Target, a predicted Zn-dependent protease from Alphaproteobacteria (minimal metalloprotease-like domain): MTDAARFHDIAQRTVAGFPDPFRTGAQNVLVRVVDWPPQDILHDMQISNPLELTGMYDGVPMTQKSFADPAPFPDTVWLFREPILNEWRDRGDIELDDLIAHVTVHEFAHHFGWSDDDIAAIDRWWE

Starting design, an 88-residue minibinder: MSKEEAEEELELRAEELREAAEEYEKVKREFERISEENFEKIEKTDDDEEVKKLLKIIEKAYKKLMQKFQAFFLAWVKYIAALERAQR

A model of the two together, with the target as the first chain:
């Protein structure tokens, strides 16, 4: 089984496991899996070590959507396979599928309008 | 963490989840009422400025609902994490 296909399957199953109203709120968000964060993203975020970026939300959070000026592009959750695998190996105390699910929930938290502080609290809870 | 501590946390998160769900449902009903009333007014007017005003009222109610949606999602994540810890 390809590693990227596994990541995508686990992420999709994670979203499918959200209860309503969260599953409905997530239904139009694309989930994409690539091996590495793109260089332009790392540059824009001023990240020198690509292993530091396990995922990313690219979109307008639900709390910030506008009826008068809807975004012209779909919201997307990105998972970065090699950084996630690196974190999984470094931790040694978590199943890979669970880590993928936790990263997925983290990035969807951005879609649901979470502050950076709230998201940091979520990360500490999966630890 | 002891088993007793994990079970106490799970009970706390379950209570917080129920409260967040109730608050969300309350605000959802308020949003639905406001949305229905103001879209009916929009249908009855050709005044562009009145339409803009009515849409802002609906948008304000929507943003309040999305804040409760956000809090409800947090409570759910906290509960699921607590449940996983209690089952270890």
């Amino acid at each position: 089984m390809t590693d990227a296909a596994r990541f995508h399957d686990i992420a999709q199953r994670t979203v499918a496991g959200f209860p309503d109203p969260f599953r409905t709120g997530a239904q139009n968000v694309l989930v994409r899996v690539v091996d590495w964060p793109p260089q332009d993203i790392l540059h824009d975020m001023q990240i020198s070590n690509p292993l530091e970026l396990t995922g990313m939300y690219d979109g307008v959070p639900m709390t910030q959507k506008s009826f008068a000026d809807p975004a012209p592009f779909p919201d997307t959750v990105w998972l970065f396979r090699e950084p996630i695998l690196n974190e999984w190996r470094d931790r040694g105390d978590i199943e890979l599928d669970d880590l993928i699910a936790h990263v997925t929930v983290h990035e969807f938290a951005h879609h649901f309008g979470w502050s950076d502080d709230d998201i940091a609290a979520i990360d500490r809870w999966w630890e | 963490m002891s088993k007793e501590e994990a079970e106490e946390e799970l009970e706390l998160r379950a209570e917080e989840l129920r409260e967040a769900a109730e608050e969300y449902e309350k605000v959802k009903r308020e949003f639905e009422r406001i949305s229905e009333e103001n879209f009916e007014k929009i249908e009855k007017t050709d005044d562009d400025e009145e339409v803009k005003k009515l849409l802002k009222i609906i948008e304000k109610a929507y943003k309040k609902l999305m804040q409760k949606f956000q809090a409800f999602f947090l409570a759910w994540v906290k509960y699921i994490a607590a449940l996983e810890r209690a089952q270890r």

The site is largely hydrophobic. Its center includes target Phe18, Pro21, Phe22, Phe112 and Trp114, flanked by a loop carrying Met62 and Phe67 and a helical stretch carrying Trp125. The binder has two helices and engages mainly through the second. All structures and binding outcomes here are computed predictions; none has been measured. Each mutant derives from the incumbent, the best design so far.

## Mutant 1: E59V + F72D

On binder helix 2, Glu59 rests against target Phe67, and Phe72 against target Pro21 and Phe22. The binder with E59V + F72D is predicted to underperform the incumbent. No reliable pose emerges. A carboxylate facing nonpolar rings is a plausible cause, though neither substitution is isolated.

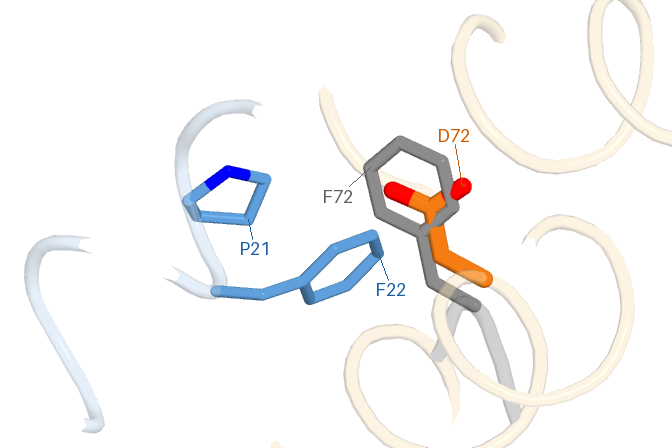
F72D beside target Pro21 and Phe22, with the old side chain gray, the new one orange and target residues blue. Here and below, any dashes link polar atoms that lie close in one sampled model; only those that persist from model to model count as bonds in the text.

## Mutant 2: R13I + Q70V + F73M

Binder Arg13, on helix 1, touches target Trp125. On helix 2, Gln70 hydrogen-bonds to the target's Gly113 backbone, and Phe73 sits among target Phe22, Ala109, Phe112 and Trp114. This variant is modelled to bind far less strongly than the incumbent. Its placement is uncertain, but valine cannot supply that hydrogen bond, and methionine may fill the aromatic pocket poorly.

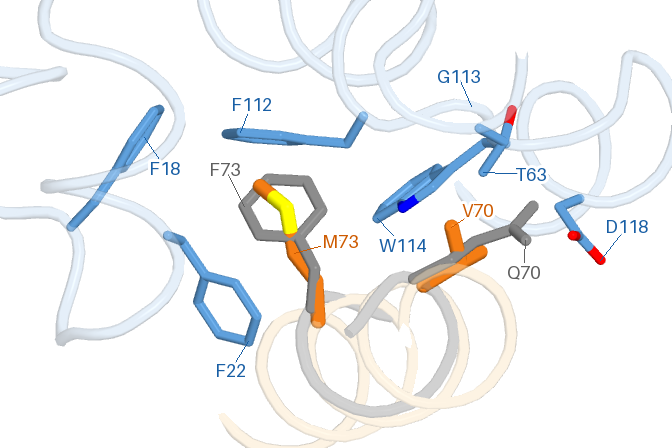
Q70V + F73M near target Phe22, Phe112, Gly113 and Trp114.

## Mutant 3: E59I + F73Y + E84R

Binder Glu59 meets target Phe67, binder Phe73 occupies the central pocket, and binder Glu84 grazes target His102 and Trp126. Predicted affinity is lower than the incumbent's. The pose is unresolved; tyrosine's hydroxyl may be costly to bury.

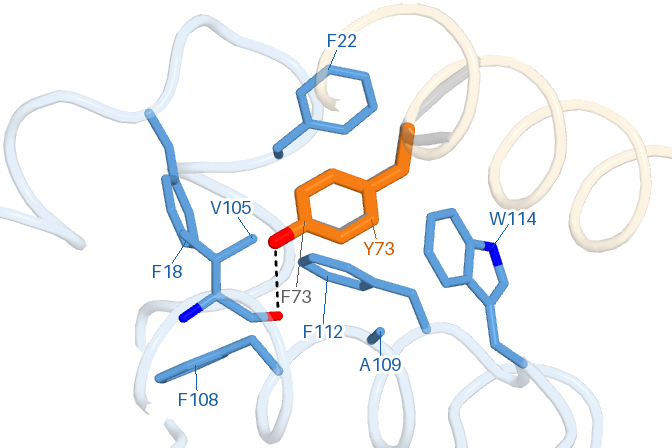
F73Y among target Phe22, Ala109, Phe112 and Trp114.

## Mutant 4: F73V + L74M

Next to the binder's pocket residue Phe73, Leu74 lies against target Trp114 and Ile122. F73V + L74M is predicted to be a large setback. No dependable contacts are available, but valine is probably too short to replace the ring.

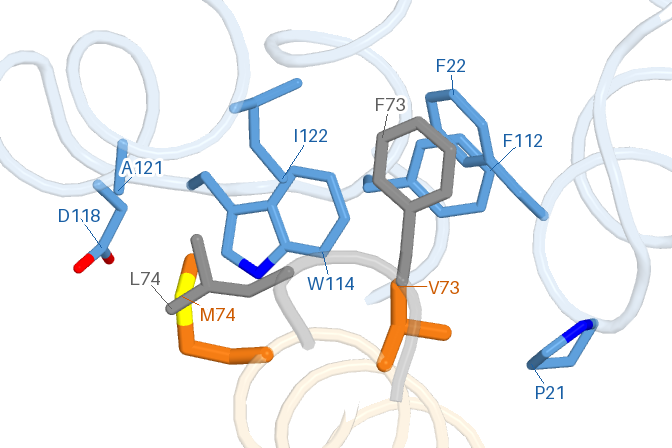
F73V + L74M near target Phe22, Phe112, Trp114 and Ile122.

## Mutant 5: Q70M + F73S + L74W

Binder Gln70, Phe73 and Leu74 all touch target Trp114. Against the incumbent, the computed binding outcome is a loss. The binder adopts a different pose, with Met70 on target Val105 and Ile122, Ser73 on target Phe18, and Trp74 on target His102 and Trp125. Removing the ring and hydrogen bond while adding bulk nearby may disfavor the original arrangement.

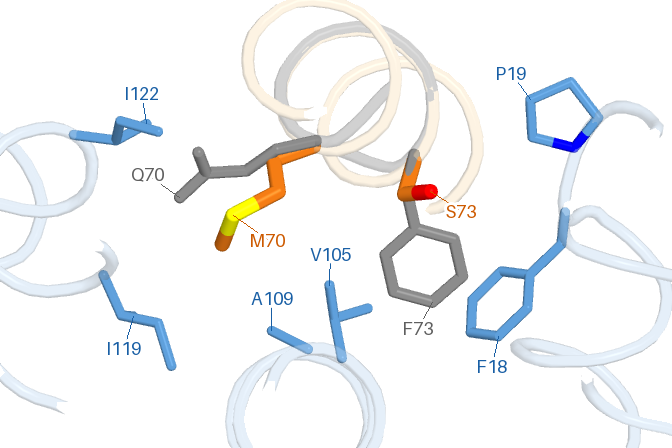
Q70M + F73S near target Phe18, Val105 and Ile122, with the old binder superimposed on the mutant's pose.

## Mutant 6: F73V + L74Y + K78R

Binder Phe73 and Leu74 contact the hydrophobic center, while Lys78 only brushes target Trp125. The binder with these substitutions is predicted to underperform the incumbent by a wide margin. It has no well-defined pose. The undersized valine, shared with mutant 4, is again a suspect.

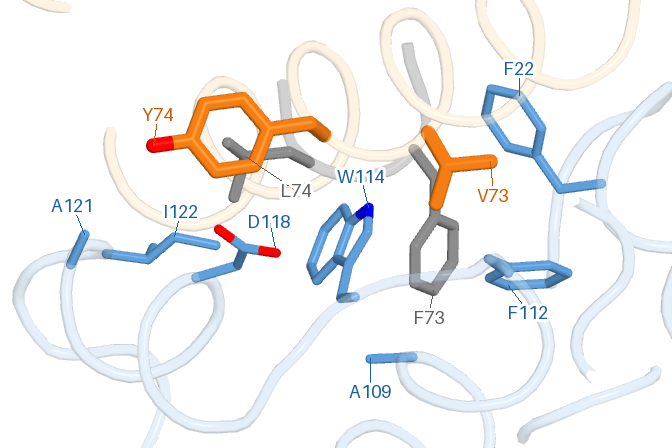
F73V + L74Y near target Phe22, Trp114, Asp118 and Ile122.

## Mutant 7: M66F + W76L

Binder Met66 touches target Met62 and Thr63, and binder Trp76 covers target Phe18, Pro19 and Phe22. The variant is expected to bind less strongly than the incumbent. Its contacts are uncertain. Leucine may cover too little surface, or phenylalanine may crowd the loop.

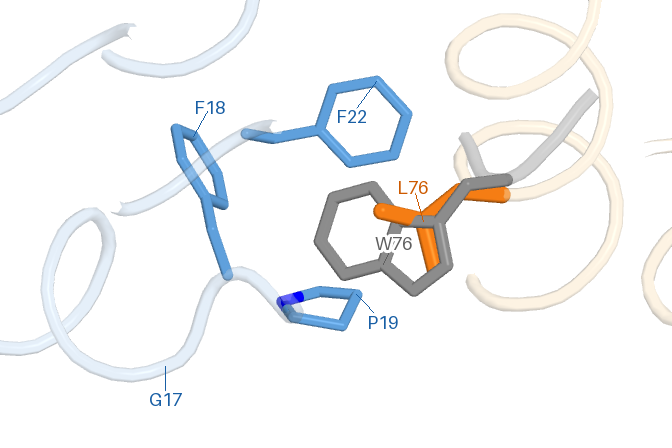
W76L beside target Phe18, Pro19 and Phe22.

## Mutant 8: R13Y + Y24M

From binder helix 1, Arg13 reaches target Trp125 and Tyr24 reaches target Pro21. Computed affinity is far lower than the incumbent's. No trustworthy pose results, and these modest contacts do not explain so large a drop.

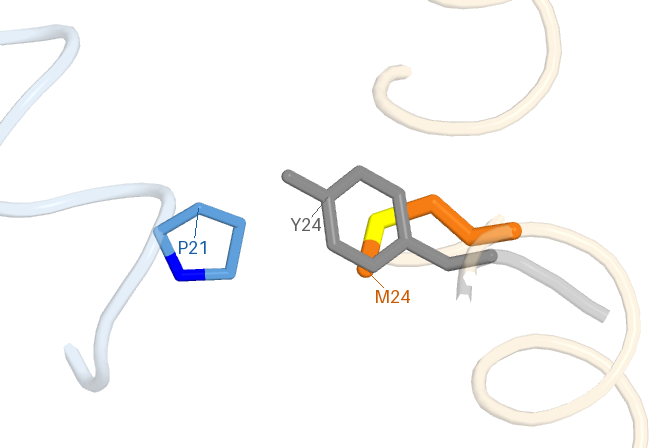
Y24M beside target Pro21.

## Mutant 9: I58E + F73I

Binder Ile58 skims target Phe67, and binder Phe73 fills the pocket. I58E + F73I is a large predicted setback. The binder cannot be placed reliably. Hydrophobicity alone may not satisfy the pocket, although the new charge could also contribute.

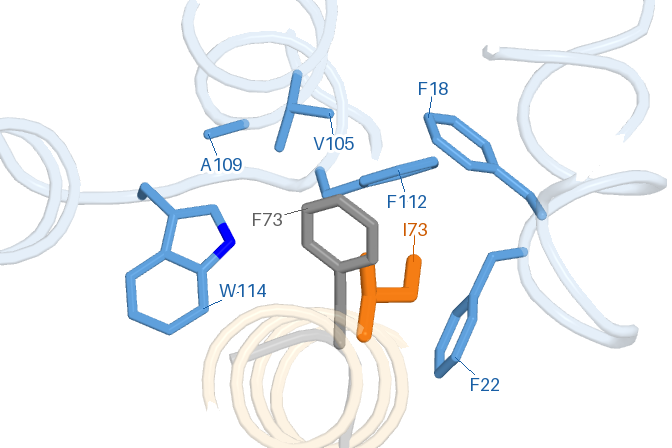
F73I among target Phe22, Phe112 and Trp114, with the mutant superimposed on the earlier pose.

## Mutant 10: E59D + L74M

Binder Glu59 leans on target Phe67, and binder Leu74 on target Trp114 and Ile122. The predicted binding outcome is a gain over the incumbent, and both substitutions carry forward.

Asp59 hydrogen-bonds to target Ser66 and the backbone of Phe67 and Ala68, while binder Leu55 gains contact with that alanine. Met74 keeps target Trp114 and trades Ile122 for Asp118. The shorter acid probably positions its carboxylate to accept hydrogen bonds from the loop, though its contribution cannot be separated from methionine's.

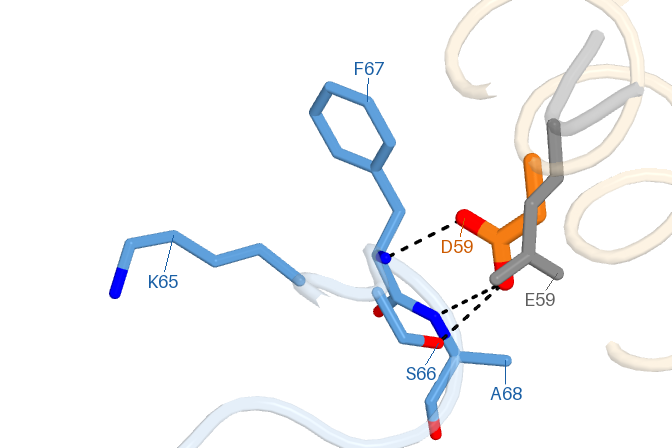
E59D beside target Ser66, Phe67 and Ala68.

## Mutant 11: K3M + M66N + F69L

Binder Lys3, on helix 1, makes no lasting target contact. On helix 2, Met66 touches target Met62 and Thr63, and Phe69 touches target Pro21, Phe22, Met62 and Phe112. The binder with K3M + M66N + F69L is predicted to outbind the incumbent by far, and all three carry forward.

Met3 remains unengaged. Asn66 hydrogen-bonds to the target's Met62 backbone, and Leu69 keeps the old ring's partners except Met62. Binder Tyr62 gains target Lys65, while binder Gln70 exchanges target Trp114 for Phe112. A new hydrogen bond and reduced bulk may together seat the helix better against the loop.

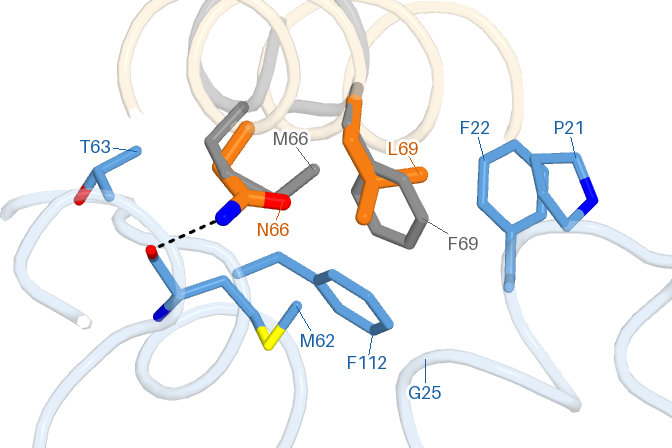
M66N + F69L near target Pro21, Phe22, Met62 and Phe112.

## Mutant 12: F73M + M74K

Binder Phe73 now also reaches target Phe18 in the pocket, and binder Met74 touches target Trp114 and Asp118. The variant is modelled to bind far less strongly than the incumbent. Its pose is indeterminate. Any attraction between lysine and target Asp118 seemingly fails to offset poorer hydrophobic packing.

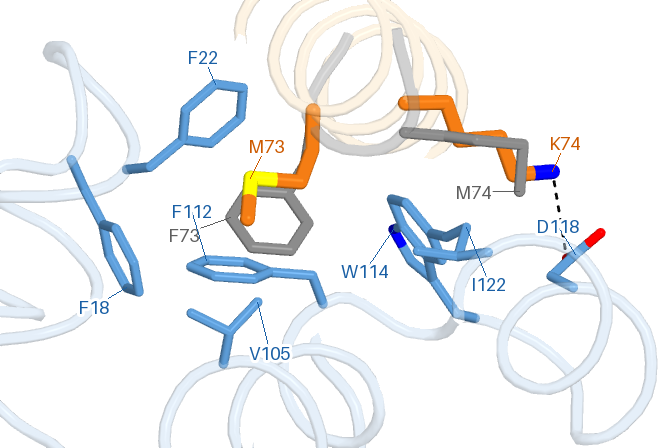
F73M + M74K near target Phe22, Phe112, Trp114 and Asp118.

## Mutant 13: Y62L + F72A

Binder Tyr62 lies against target Lys65 and Phe67, and binder Phe72 against target Pro21 and Phe22. Predicted affinity is about the same, so the incumbent stays. Leu62 retains both partners, while Ala72 keeps only Phe22. Elsewhere, binder Gln70 regains target Trp114, but binder Phe31 and Lys78 lose target Phe67 and Trp125, respectively. Neither replaced ring appears essential, though opposing effects could cancel.

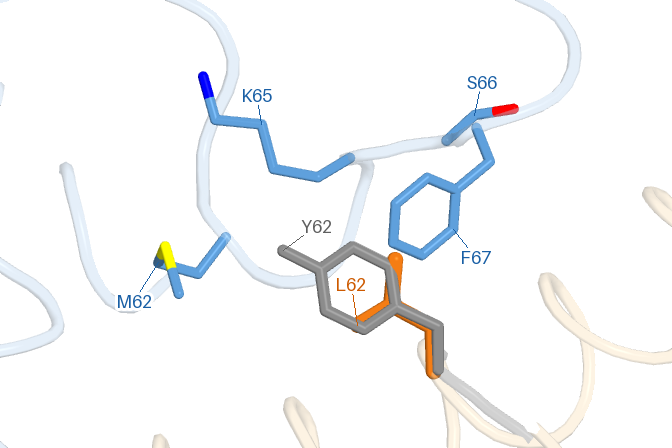
Y62L beside target Lys65 and Phe67.

## Mutant 14: Y62K + F72L

The same binder rings change: Tyr62 at the target loop, and Phe72 at target Pro21 and Phe22. Y62K + F72L is computed to be a large setback. Leu72 preserves both contacts, but Lys62 hardly reaches target Phe67. Binder Phe31 and Phe39 lose that ring, and binder Leu55 loses target Ala68. Given mutant 13, lysine is the likelier cause, perhaps because its charge disrupts the hydrophobic cluster and repels target Lys65.

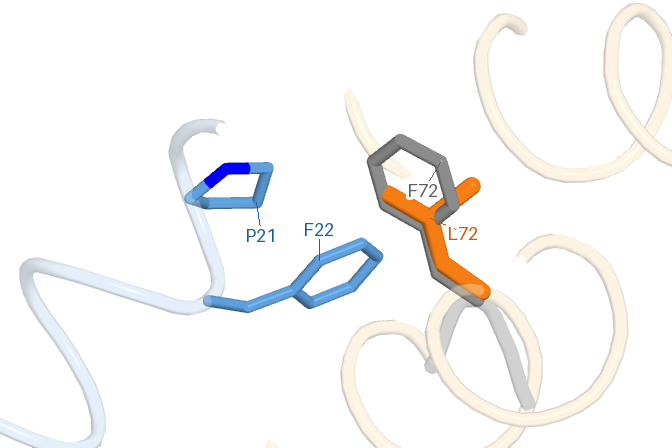
F72L beside target Pro21 and Phe22.

## Mutant 15: D59E + N66Q + R85P

Binder Asp59 and Asn66 hydrogen-bond to the target loop, and Arg85 to the target's Trp125 backbone. Relative to the incumbent, the predicted outcome is a heavy loss. No convincing pose is found. Longer side chains may misplace the loop hydrogen bonds, while proline removes arginine's donor groups and may distort helix 2.

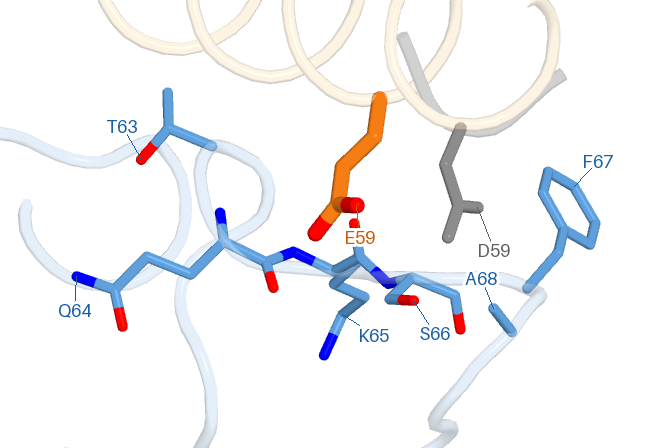
D59E near target Ser66, Phe67 and Ala68, with the mutant superimposed on the earlier pose.

## Mutant 16: F31H + F73Q + A81V

Binder Phe31, on helix 1, touches target Phe67. On helix 2, Phe73 fills the pocket and Ala81 faces target Trp125 and Trp126. This binder is expected to underperform the incumbent severely. Its placement is unclear, but exchanging two phenyl rings for polar groups probably weakens hydrophobic packing.

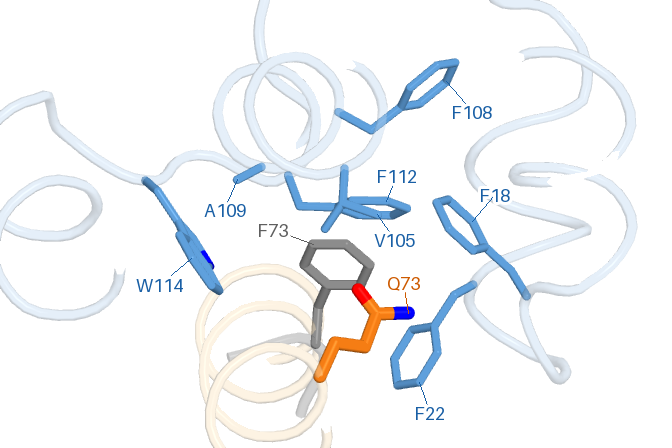
F73Q among target Phe22, Phe112 and Trp114, with the mutant superimposed on the earlier pose.

## Mutant 17: A81M + R88P

Binder Ala81 sits against target Trp125 and Trp126, and the binder's terminal Arg88 hydrogen-bonds to the target's Glu127 backbone. The variant is predicted to bind far less strongly than the incumbent. Met81 keeps both tryptophans and adds target Ile122, while Pro88 disengages. Distant contacts shift too: binder Tyr24 loses target Pro21, and binder Phe39 and Asp59 stop packing against target Phe67. Methionine's bulk may tilt the binder, the lost hydrogen bond may matter, or both.

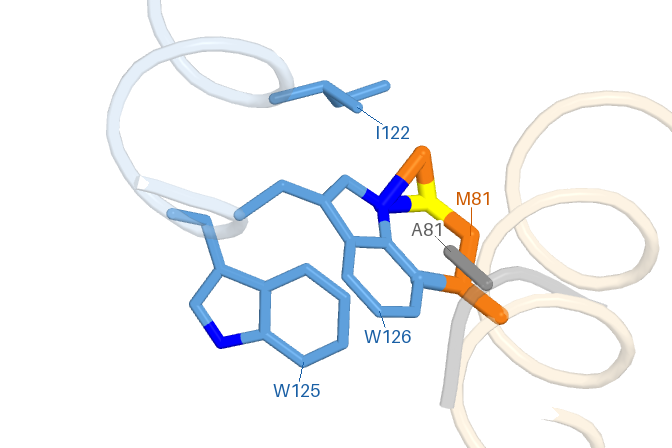
A81M beside target Ile122, Trp125 and Trp126.

## What the predictions favor

The best design is mutant 11, carrying K3M + E59D + M66N + F69L + L74M and predicted to bind far better than the start: MSMEEAEEELELRAEELREAAEEYEKVKREFERISEENFEKIEKTDDDEEVKKLLKIIDKAYKKLNQKLQAFFMAWVKYIAALERAQR

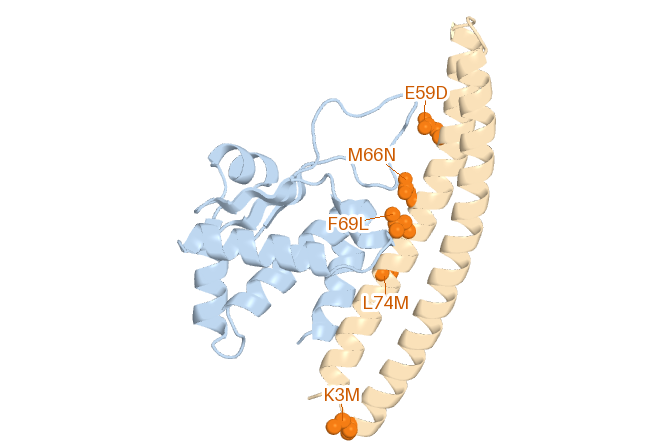
The final complex, with the target pale blue, the binder pale orange and side chains that differ from the start as orange spheres.

At the center, the predictions favor phenylalanine at binder position 73. Every mutant replacing it fares worse, although each also carries other substitutions. Around it, the favored binder has hydrophobic Leu69, Met74 and Trp76, with Gln70 bonding to the target's Gly113 backbone. Binder position 72 appears more forgiving, accepting alanine alongside Y62L, but aspartate there is suspect.

At the target loop, the predictions favor short hydrogen-bonding side chains, binder Asp59 and Asn66, and a hydrophobic surround for target Phe67 from binder Phe31, Phe39 and tyrosine or leucine at 62. Near target Trp125, they favor keeping binder Ala81 small and retaining Arg85 and Arg88 for backbone hydrogen bonds. Binder Arg13 and Tyr24 also seem worth keeping.

The changes to avoid, all inferred from combined substitutions, are replacing binder Phe73, placing lysine at 62, lengthening 59 and 66, adding bulk at 81 and putting proline at 85 or 88.